Editing an antibody Fv against a cupredoxin-like protein

The target is a cupredoxin-like protein from Actinomycetes: MTTIRHLALGAATVAALALGGCGNAADSAAPAPQPASPAAAAAPSAAPQAPATKRIEITVAGGKVQGGLQRIEIPLGTPVTLVVTSDENDEVHLHGYDREAELTAGTPATIEFTADQPGVFELELHGSGTQLAKLEVR

The starting Fv, numbered sequentially along each chain: VH: EVKLEESGGGLVQPGGSMKLSCVASGFTFSFAPMNWVRQSPEKGLEWVAEIKLSGKPNGTHYAESVKGRFTISRDDSKSSVYLQMNNLRPEDTGIYYCTRRRGRYLDYWGQGTLVTVSA VL: DIVLTQSPASLAVSLGQRATISCRASESVANEFNNELNWFQQKPGQPPKLLIYSASKLASGVPARFSGSGSGTDFSLNIHPMEEDDIAMYFCQQGLEPPYTFGGGTKLEIK

Here is the predicted structure of the unmutated complex.
Amino acid sequence: MTTIRHLALGAATVAALALGGCGNAADSAAPAPQPASPAAAAAPSAAPQAPATKRIEITVAGGKVQGGLQRIEIPLGTPVTLVVTSDENDEVHLHGYDREAELTAGTPATIEFTADQPGVFELELHGSGTQLAKLEVR
Amino acid sequence: EVKLEESGGGLVQPGGSMKLSCVASGFTFSFAPMNWVRQSPEKGLEWVAEIKLSGKPNGTHYAESVKGRFTISRDDSKSSVYLQMNNLRPEDTGIYYCTRRRGRYLDYWGQGTLVTVSA
Amino acid sequence: DIVLTQSPASLAVSLGQRATISCRASESVANEFNNELNWFQQKPGQPPKLLIYSASKLASGVPARFSGSGSGTDFSLNIHPMEEDDIAMYFCQQGLEPPYTFGGGTKLEIK
Repeated sequence: MTTIRHLALGAATVAALALGGCGNAADSAAPAPQPASPAAAAAPSAAPQAPATKRIEITVAGGKVQGGLQRIEIPLGTPVTLVVTSDENDEVHLHGYDREAELTAGTPATIEFTADQPGVFELELHGSGTQLAKLEVR
Repeated sequence: EVKLEESGGGLVQPGGSMKLSCVASGFTFSFAPMNWVRQSPEKGLEWVAEIKLSGKPNGTHYAESVKGRFTISRDDSKSSVYLQMNNLRPEDTGIYYCTRRRGRYLDYWGQGTLVTVSA
Repeated sequence: DIVLTQSPASLAVSLGQRATISCRASESVANEFNNELNWFQQKPGQPPKLLIYSASKLASGVPARFSGSGSGTDFSLNIHPMEEDDIAMYFCQQGLEPPYTFGGGTKLEIK
């Protein structure tokens, strides 16, 4: 999974290597007749794609996680969007990554992070003490 | 930096009243449950009261030994929590700490204010 | 009320050695996810300072020589290696439900 993080960070270069022009090499047949097939630059092998962002939505009502407490598996290196909504004011905390967000009743709170540390991490509410989920990053 | 500063302690006679204050800074006060914990040589550390976020039903809790005599309150606009103590007894003597709860633990404490209940 | 009993009441440990402090709860302090048993250090003239929460999780800024273990009703705080800075009182505390009770404390000294 380290490769995905490097490719995500270095893959800004896959946006045609800053050479903007490289993207057209192999298939640049103009409308004008051209007698020679280029022996062309084989297109570069496709770079591995960045992992899709994993969206995790959690709703708290009446002091309880709706749908029950969950263990959620997240591949190492995955960009994650956590969205938490509660019927009460509170503060959500993701342990390990140490991200926090204030919850205003009825308004979703969002935590974004890249799951670049393996382990099991708890998501909890600081005010109520309610446990929301365990996130397993492997 | 989180800071909690208690004030209002002192000497009071049995049956008297006293109000403690705690001013908080360095965090969003309105999103934190606040507690009073007292300490004496005879009883050690003793939780006294908690106030949850404003607007929570059943938002205050008290130790049995102080129920009916003590009232915890908060003013979020002043980032302050208070403890009104009435009908004080010698066994209420101790250092009173203001402390913040996060989840299920008390992570920051003030320096404390001494309350002495003596004739 | 959940009564917490600490042992020993006093403990002397040589520098560099292991100190172990026990806490027993009169009933389980576990919920579905965690054991809600916390540990505090208190140096003379200072308020308590959180060391360990949820039985085994290190509070921010606390050195790794502190560790906690246990479940249900039986818990331990370990300090290894013992340093002069660790001379203090140590308290366990349950965070499961009000009243949030404390243990009676353990005095830790250098032997």

Every structure and binding outcome here is a computational prediction, and none has been measured.

The first design has arginine in place of both heavy-chain Lys56 and Tyr105, and phenylalanine in place of light-chain Glu36. Computed binding goes up. Arg56 keeps lysine's salt bridge to target Glu88 and also reaches Asp90. Arg105 pairs with target Glu124, which the tyrosine only grazed, and Phe36 packs against target Gln131. Better charge matching with this acidic surface probably helps, though no edit can be credited alone. All three carry forward into the parent, the best design so far.

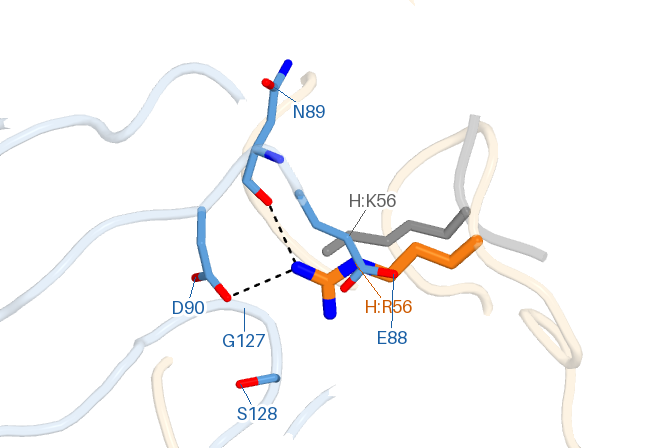
Arginine (orange) in place of heavy-chain Lys56 (gray), with target Glu88, Asn89 and Asp90 (blue). The close-ups each come from a single predicted structure, whose polar contacts are dashed; the description keeps to bonds found in a majority of the models.

Serine in place of heavy-chain Arg56, with tyrosine in place of heavy-chain Arg105, scores below the parent. Ser56 makes no lasting contact, Tyr105 only brushes the target, and the Fv shifts. Losing the salt bridges to target Glu88, Asp90 and Glu124 is the likely cost.

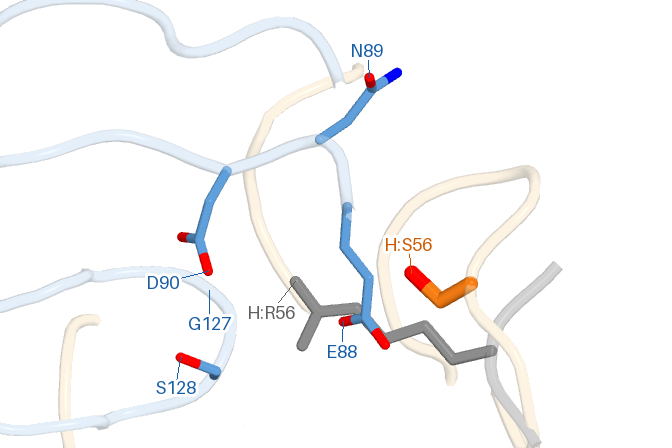
Serine in place of heavy-chain Arg56, with target Glu88, Asn89 and Asp90.

The next design has tyrosine in place of heavy-chain Arg102 and lysine in place of light-chain Asn34. The predicted effect is strongly negative. In the parent, Arg102 bridges target Glu91 and Glu100 and hydrogen-bonds to His126, while Asn34 bonds to target Glu122. Neutral tyrosine cannot replace those salt bridges, but the new complex is too uncertain to inspect.

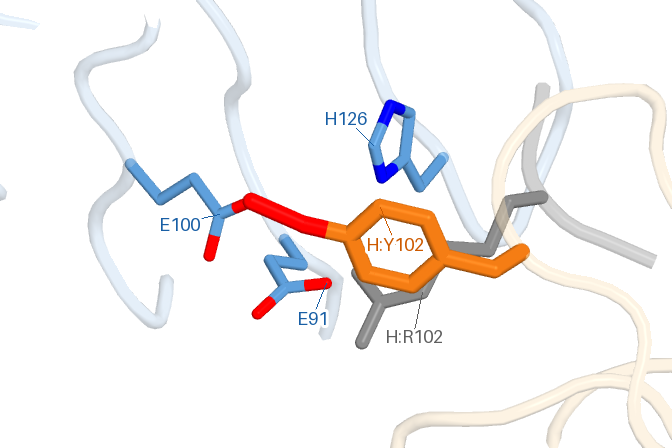
Tyrosine in place of heavy-chain Arg102, with target Glu91, Glu100 and His126.

With aspartate in place of heavy-chain Gly103 and leucine in place of light-chain Phe33, computed binding goes down sharply. Gly103 bonded backbone to backbone with target His126. Asp103 instead bonds to target His93 and His95, bringing its negative charge near Glu124, and neighboring heavy-chain Arg101 and Arg102 lose their links to target Gly127 and Glu91. Leu33 still packs against target Leu69 and Lys134, so the aspartate seems the likelier cause.

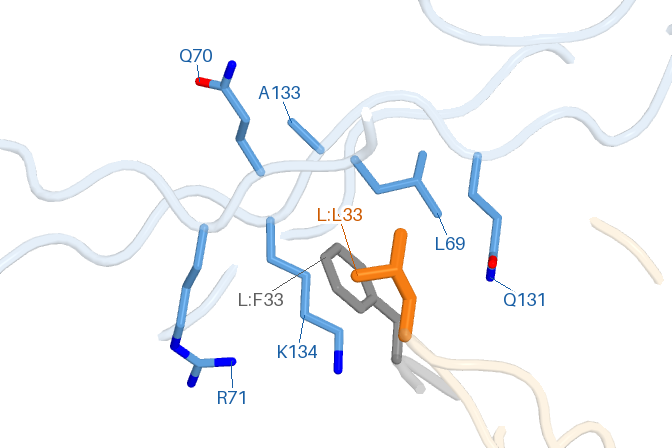
Leucine in place of light-chain Phe33, with target Leu69, Gln131 and Lys134.

Another design puts tyrosine in place of both heavy-chain Phe31 and light-chain Phe36, and lysine in place of light-chain Tyr53. It comes out about level in the prediction, and the parent stays. Tyr31 adds a hydrogen bond to the backbone of target Leu103, while Tyr36 and Lys53 largely give up the packing against target Gln131 and His95. The gain and losses may cancel.

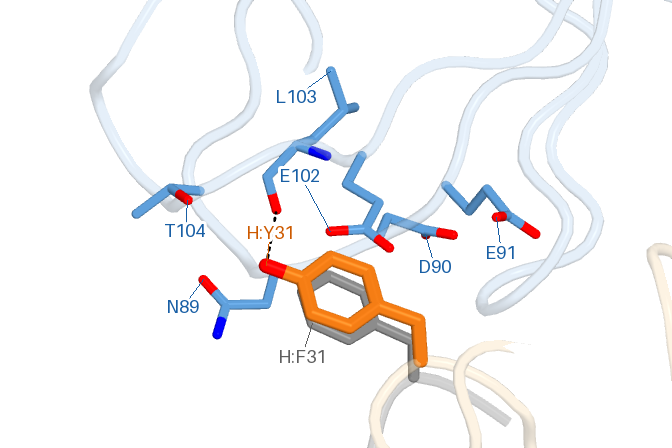
Tyrosine in place of heavy-chain Phe31, with target Asp90, Glu102 and Leu103.

Lysine in place of heavy-chain Arg101, together with leucine in place of light-chain Phe33, is predicted to destabilize the complex. Lys101 keeps the charge but loses arginine's hydrogen bond to the backbone of target Gly127. Leu33 touches target Leu69 and Gln131 but lets go of Gln70, Arg71 and Lys134. Either loss could matter, conservative as the edits look.

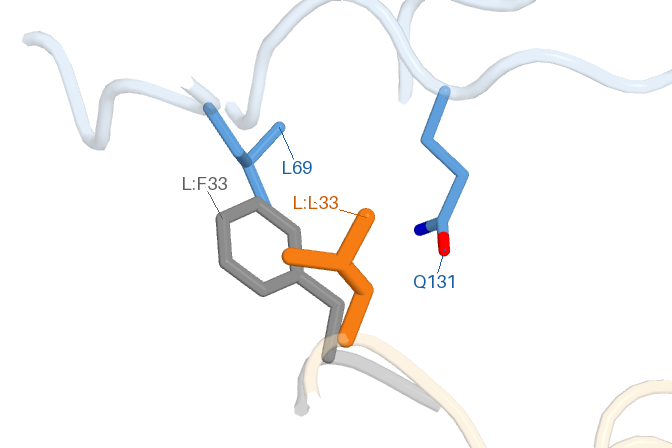
Leucine in place of light-chain Phe33, with target Leu69 and Gln131 and the parent overlaid on the new pose.

Next, the heavy chain takes alanine in place of Arg56, glutamine in place of Asn58 and serine in place of Gly103. This design scores far below the parent and cannot be placed reliably on the target. Asn58 had no stable contact to lose. Alanine cannot pair with target Glu88 and Asp90, however, and a side chain at position 103 may disturb the close backbone approach to target His126.

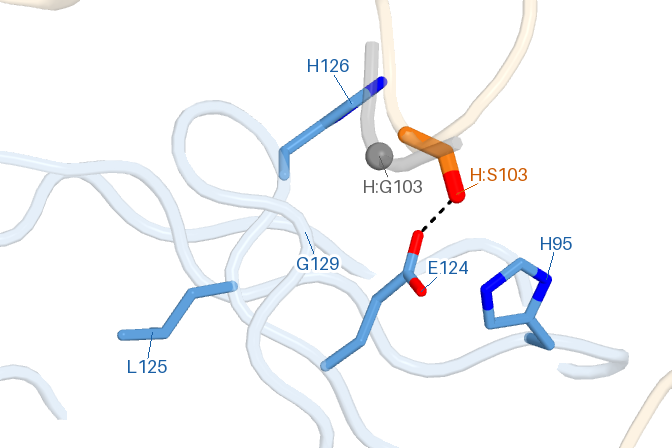
Serine in place of heavy-chain Gly103, with target His95, Glu124 and His126.

A heavy chain with isoleucine in place of Arg56 and valine in place of Arg105 comes out far behind in the prediction. No dependable binding geometry emerges. Both arginines faced target carboxylates, for which branched hydrocarbon side chains are presumably poor partners.

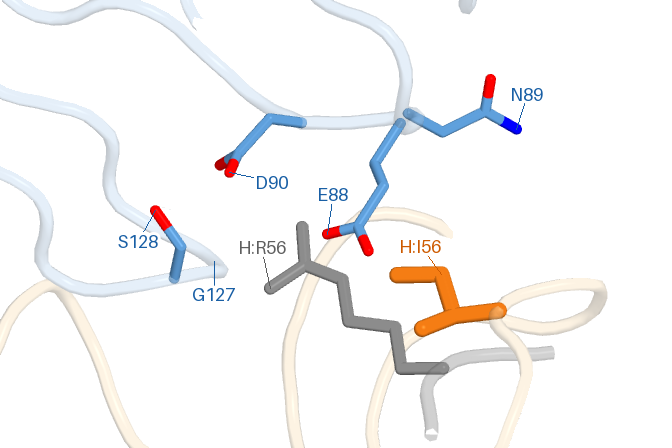
Isoleucine in place of heavy-chain Arg56, with target Glu88, Asn89 and Asp90.

With serine in place of heavy-chain Leu53 and histidine in place of light-chain Asn34, the predicted effect is large and negative. Ser53 trades packing against target Asn89 for a bond to its backbone, and His34 bonds to target His95 instead of Glu122. The Fv moves, and the salt bridge from heavy-chain Arg105 to target Glu124 breaks, as does the backbone bond from light-chain Phe33 to target Lys134. The new bonds apparently do not compensate.

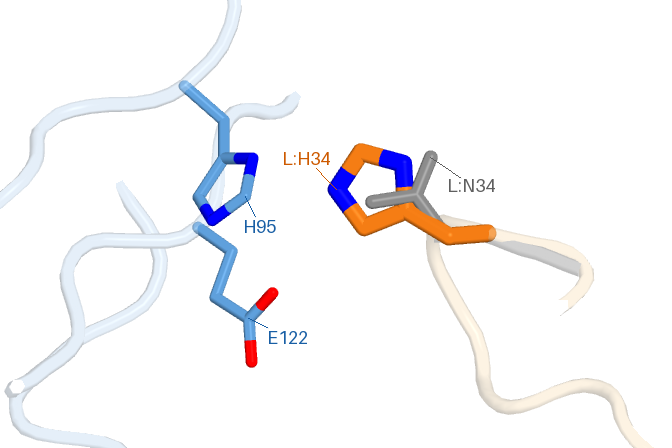
Histidine in place of light-chain Asn34, with target His95 and Glu122 and the parent overlaid on the new pose.

The following design has glutamate in place of heavy-chain Arg105 and aspartate in place of light-chain Asn34. Computed binding goes down. Glu105 sits near target Glu124 and Asp34 near target Glu122, so like charges meet where there were favorable bonds. Asp34 does gain a salt bridge to target Lys134 and a hydrogen bond to Gln131, but repulsion probably outweighs them.

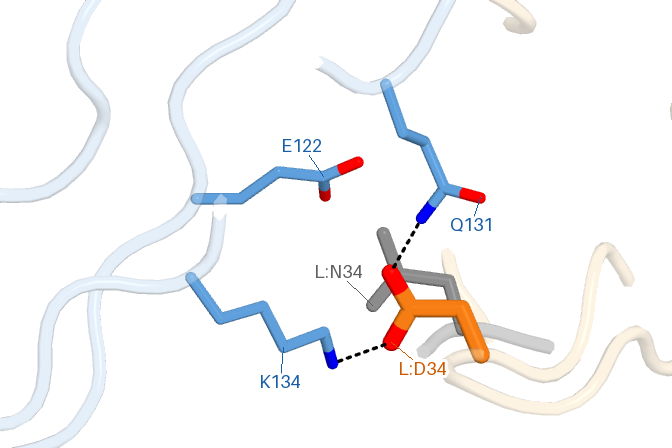
Aspartate in place of light-chain Asn34, with target Glu122, Gln131 and Lys134.

Tyrosine in place of heavy-chain Arg104, with lysine in place of light-chain Asn34, scores far below the parent. Tyr104 still rests against target Gly129 but no longer bonds to its backbone. Lys34 forms seemingly favorable salt bridges with target Glu122 and Glu124, so the contacts do not fully explain so large a drop.

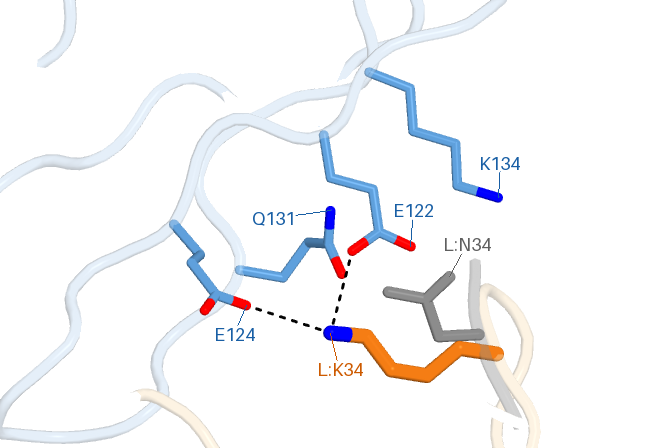
Lysine in place of light-chain Asn34, with target Glu122 and Glu124.

The heavy chain next receives histidine in place of Pro33, tyrosine in place of Arg104 and isoleucine in place of Arg105. These edits are predicted to destabilize the complex severely. The old residues held target Gly127, Gly129 and Glu124, respectively, and the new arrangement is too uncertain to read. Lost positive charge and added bulk near target Gly127 are both plausible causes.

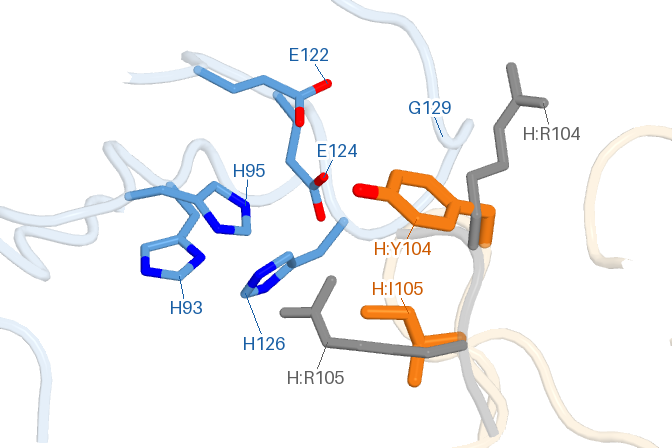
Tyrosine and isoleucine in place of heavy-chain Arg104 and Arg105, overlaid on the parent's pose, with target Glu124 and Gly129.

With lysine in place of heavy-chain Ser30 and proline in place of heavy-chain Ser54, the design comes out ahead in the prediction. Neither position holds the target steadily before or after, so direct contacts do not explain the gain. Nearby, heavy-chain Phe31 gains packing against target Glu91 and heavy-chain Leu53 against target Gly127, while heavy-chain Arg104 loses its packing against target Gly129. Proline may stiffen its loop, and lysine may attract the acidic surface from a distance. This design becomes the parent.

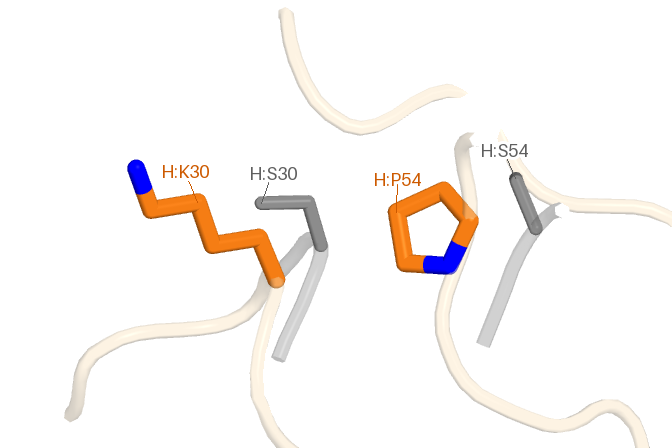
Lysine and proline in place of heavy-chain Ser30 and Ser54, with no target residue near enough to draw.

Leucine in place of heavy-chain Phe31, with alanine in place of heavy-chain Lys52, scores above the new parent. Leu31 keeps the packing against target Glu91 and Glu102 but leaves Asp90, and position 52 has no lasting contact in either form. Heavy-chain Lys30 now forms a salt bridge with target Glu102, perhaps because its smaller neighbor makes room. Heavy-chain Arg104 regains its packing, while Leu53 in the same chain leaves target Gly127. Both edits carry forward.

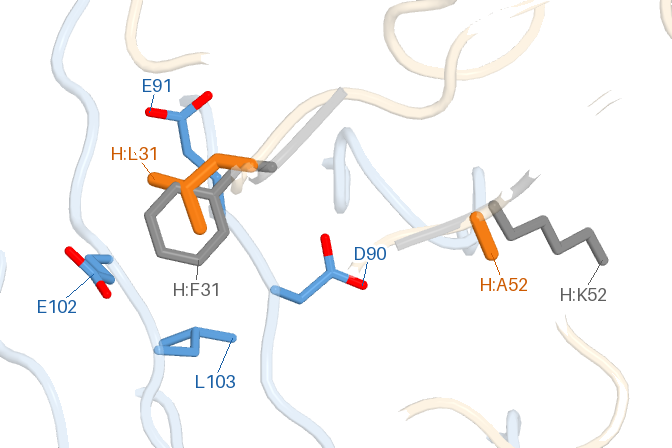
Leucine and alanine in place of heavy-chain Phe31 and Lys52, with target Asp90, Glu91 and Glu102.

Given isoleucine in place of heavy-chain Arg101 and histidine in place of heavy-chain Arg105, computed binding goes down steeply. Both new side chains merely skim the target. The bond to target Gly127 and the salt bridge to Glu124 disappear, along with the bond from heavy-chain Arg104 to target Gly129. Extra packing by heavy-chain Leu31 and Leu53 seems unable to replace these polar contacts.

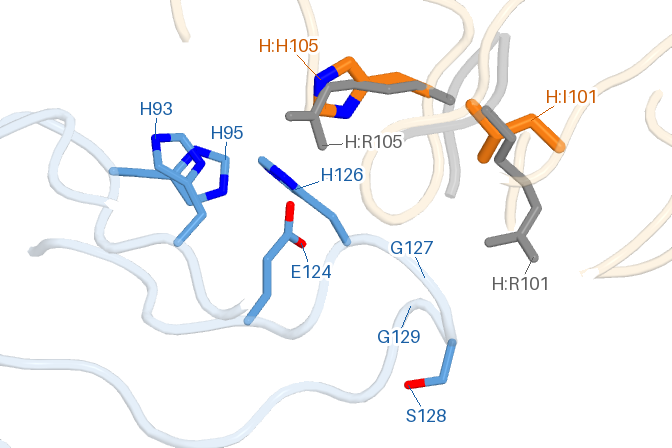
Isoleucine and histidine in place of heavy-chain Arg101 and Arg105, with target Glu124, His126 and Gly127.

For leucine in place of heavy-chain Arg104 and tyrosine in place of heavy-chain Arg105, the predicted effect is negative. Leu104 packs against target Gly129, but its side chain cannot donate a hydrogen bond, and Tyr105 gives up the salt bridge to target Glu124. Bulk again appears a poor substitute for arginine's charged, hydrogen-bonding tip.

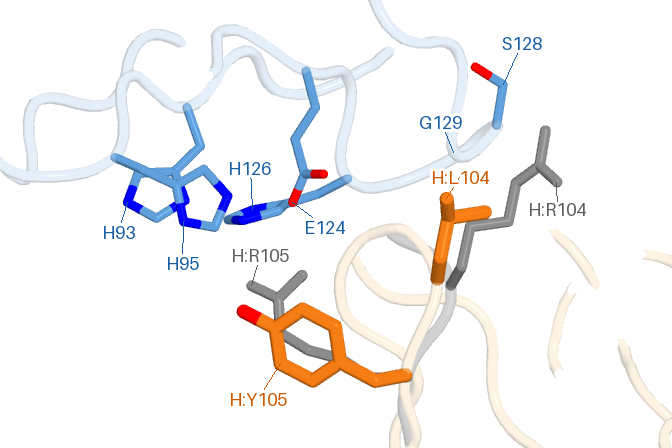
Leucine and tyrosine in place of heavy-chain Arg104 and Arg105, with target His95, Glu124 and Gly129.

The best design overall carries heavy-chain Lys30, Leu31, Ala52, Pro54, Arg56 and Arg105, plus light-chain Phe36. It comes out far ahead of the start in the prediction, with a confidently modelled interface.

Its sequence is: VH: EVKLEESGGGLVQPGGSMKLSCVASGFTFKLAPMNWVRQSPEKGLEWVAEIALPGRPNGTHYAESVKGRFTISRDDSKSSVYLQMNNLRPEDTGIYYCTRRRGRRLDYWGQGTLVTVSA VL: DIVLTQSPASLAVSLGQRATISCRASESVANEFNNFLNWFQQKPGQPPKLLIYSASKLASGVPARFSGSGSGTDFSLNIHPMEEDDIAMYFCQQGLEPPYTFGGGTKLEIK

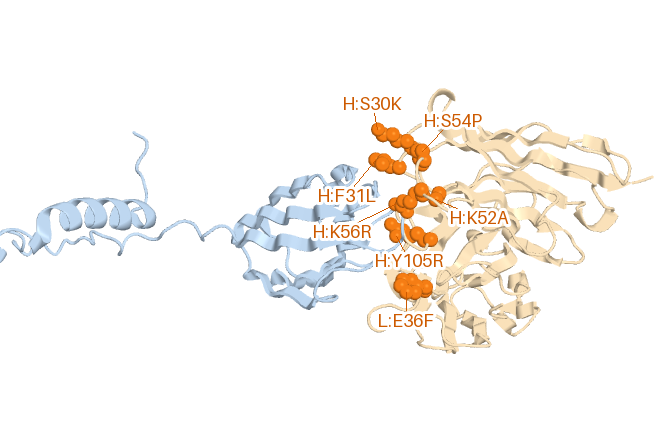
The final complex, with the target pale blue, the binder pale orange and side chains that differ from the start as orange spheres.

Against this target, the predictions favor well-placed positive charge. On the heavy chain, that means Arg56 for target Glu88 and Asp90, Arg102 for target Glu91 and Glu100, Arg105 for target Glu124, and Lys30 for target Glu102. They also favor hydrogen bonds to the backbone of the target's His126 to Gly129 loop, supplied by heavy-chain Arg101, Gly103 and Arg104, with heavy-chain Pro33 packed against that loop and Leu31 against target Glu91 and Glu102.

On the light chain, the favored pattern is aromatic packing by Phe33, Phe36 and Tyr53 against target Leu69, Gln131 and His95, with neutral Asn34 and positive Lys57 facing target Glu122. Because edits always come in groups, each position's preference remains an inference. With that caution, the predictions argue against placing acids beside the target's glutamates, replacing the interface arginines, or adding a side chain at heavy-chain Gly103. Positive charge alone is no guarantee, since both designs with lysine at light-chain position 34 score far below their parent.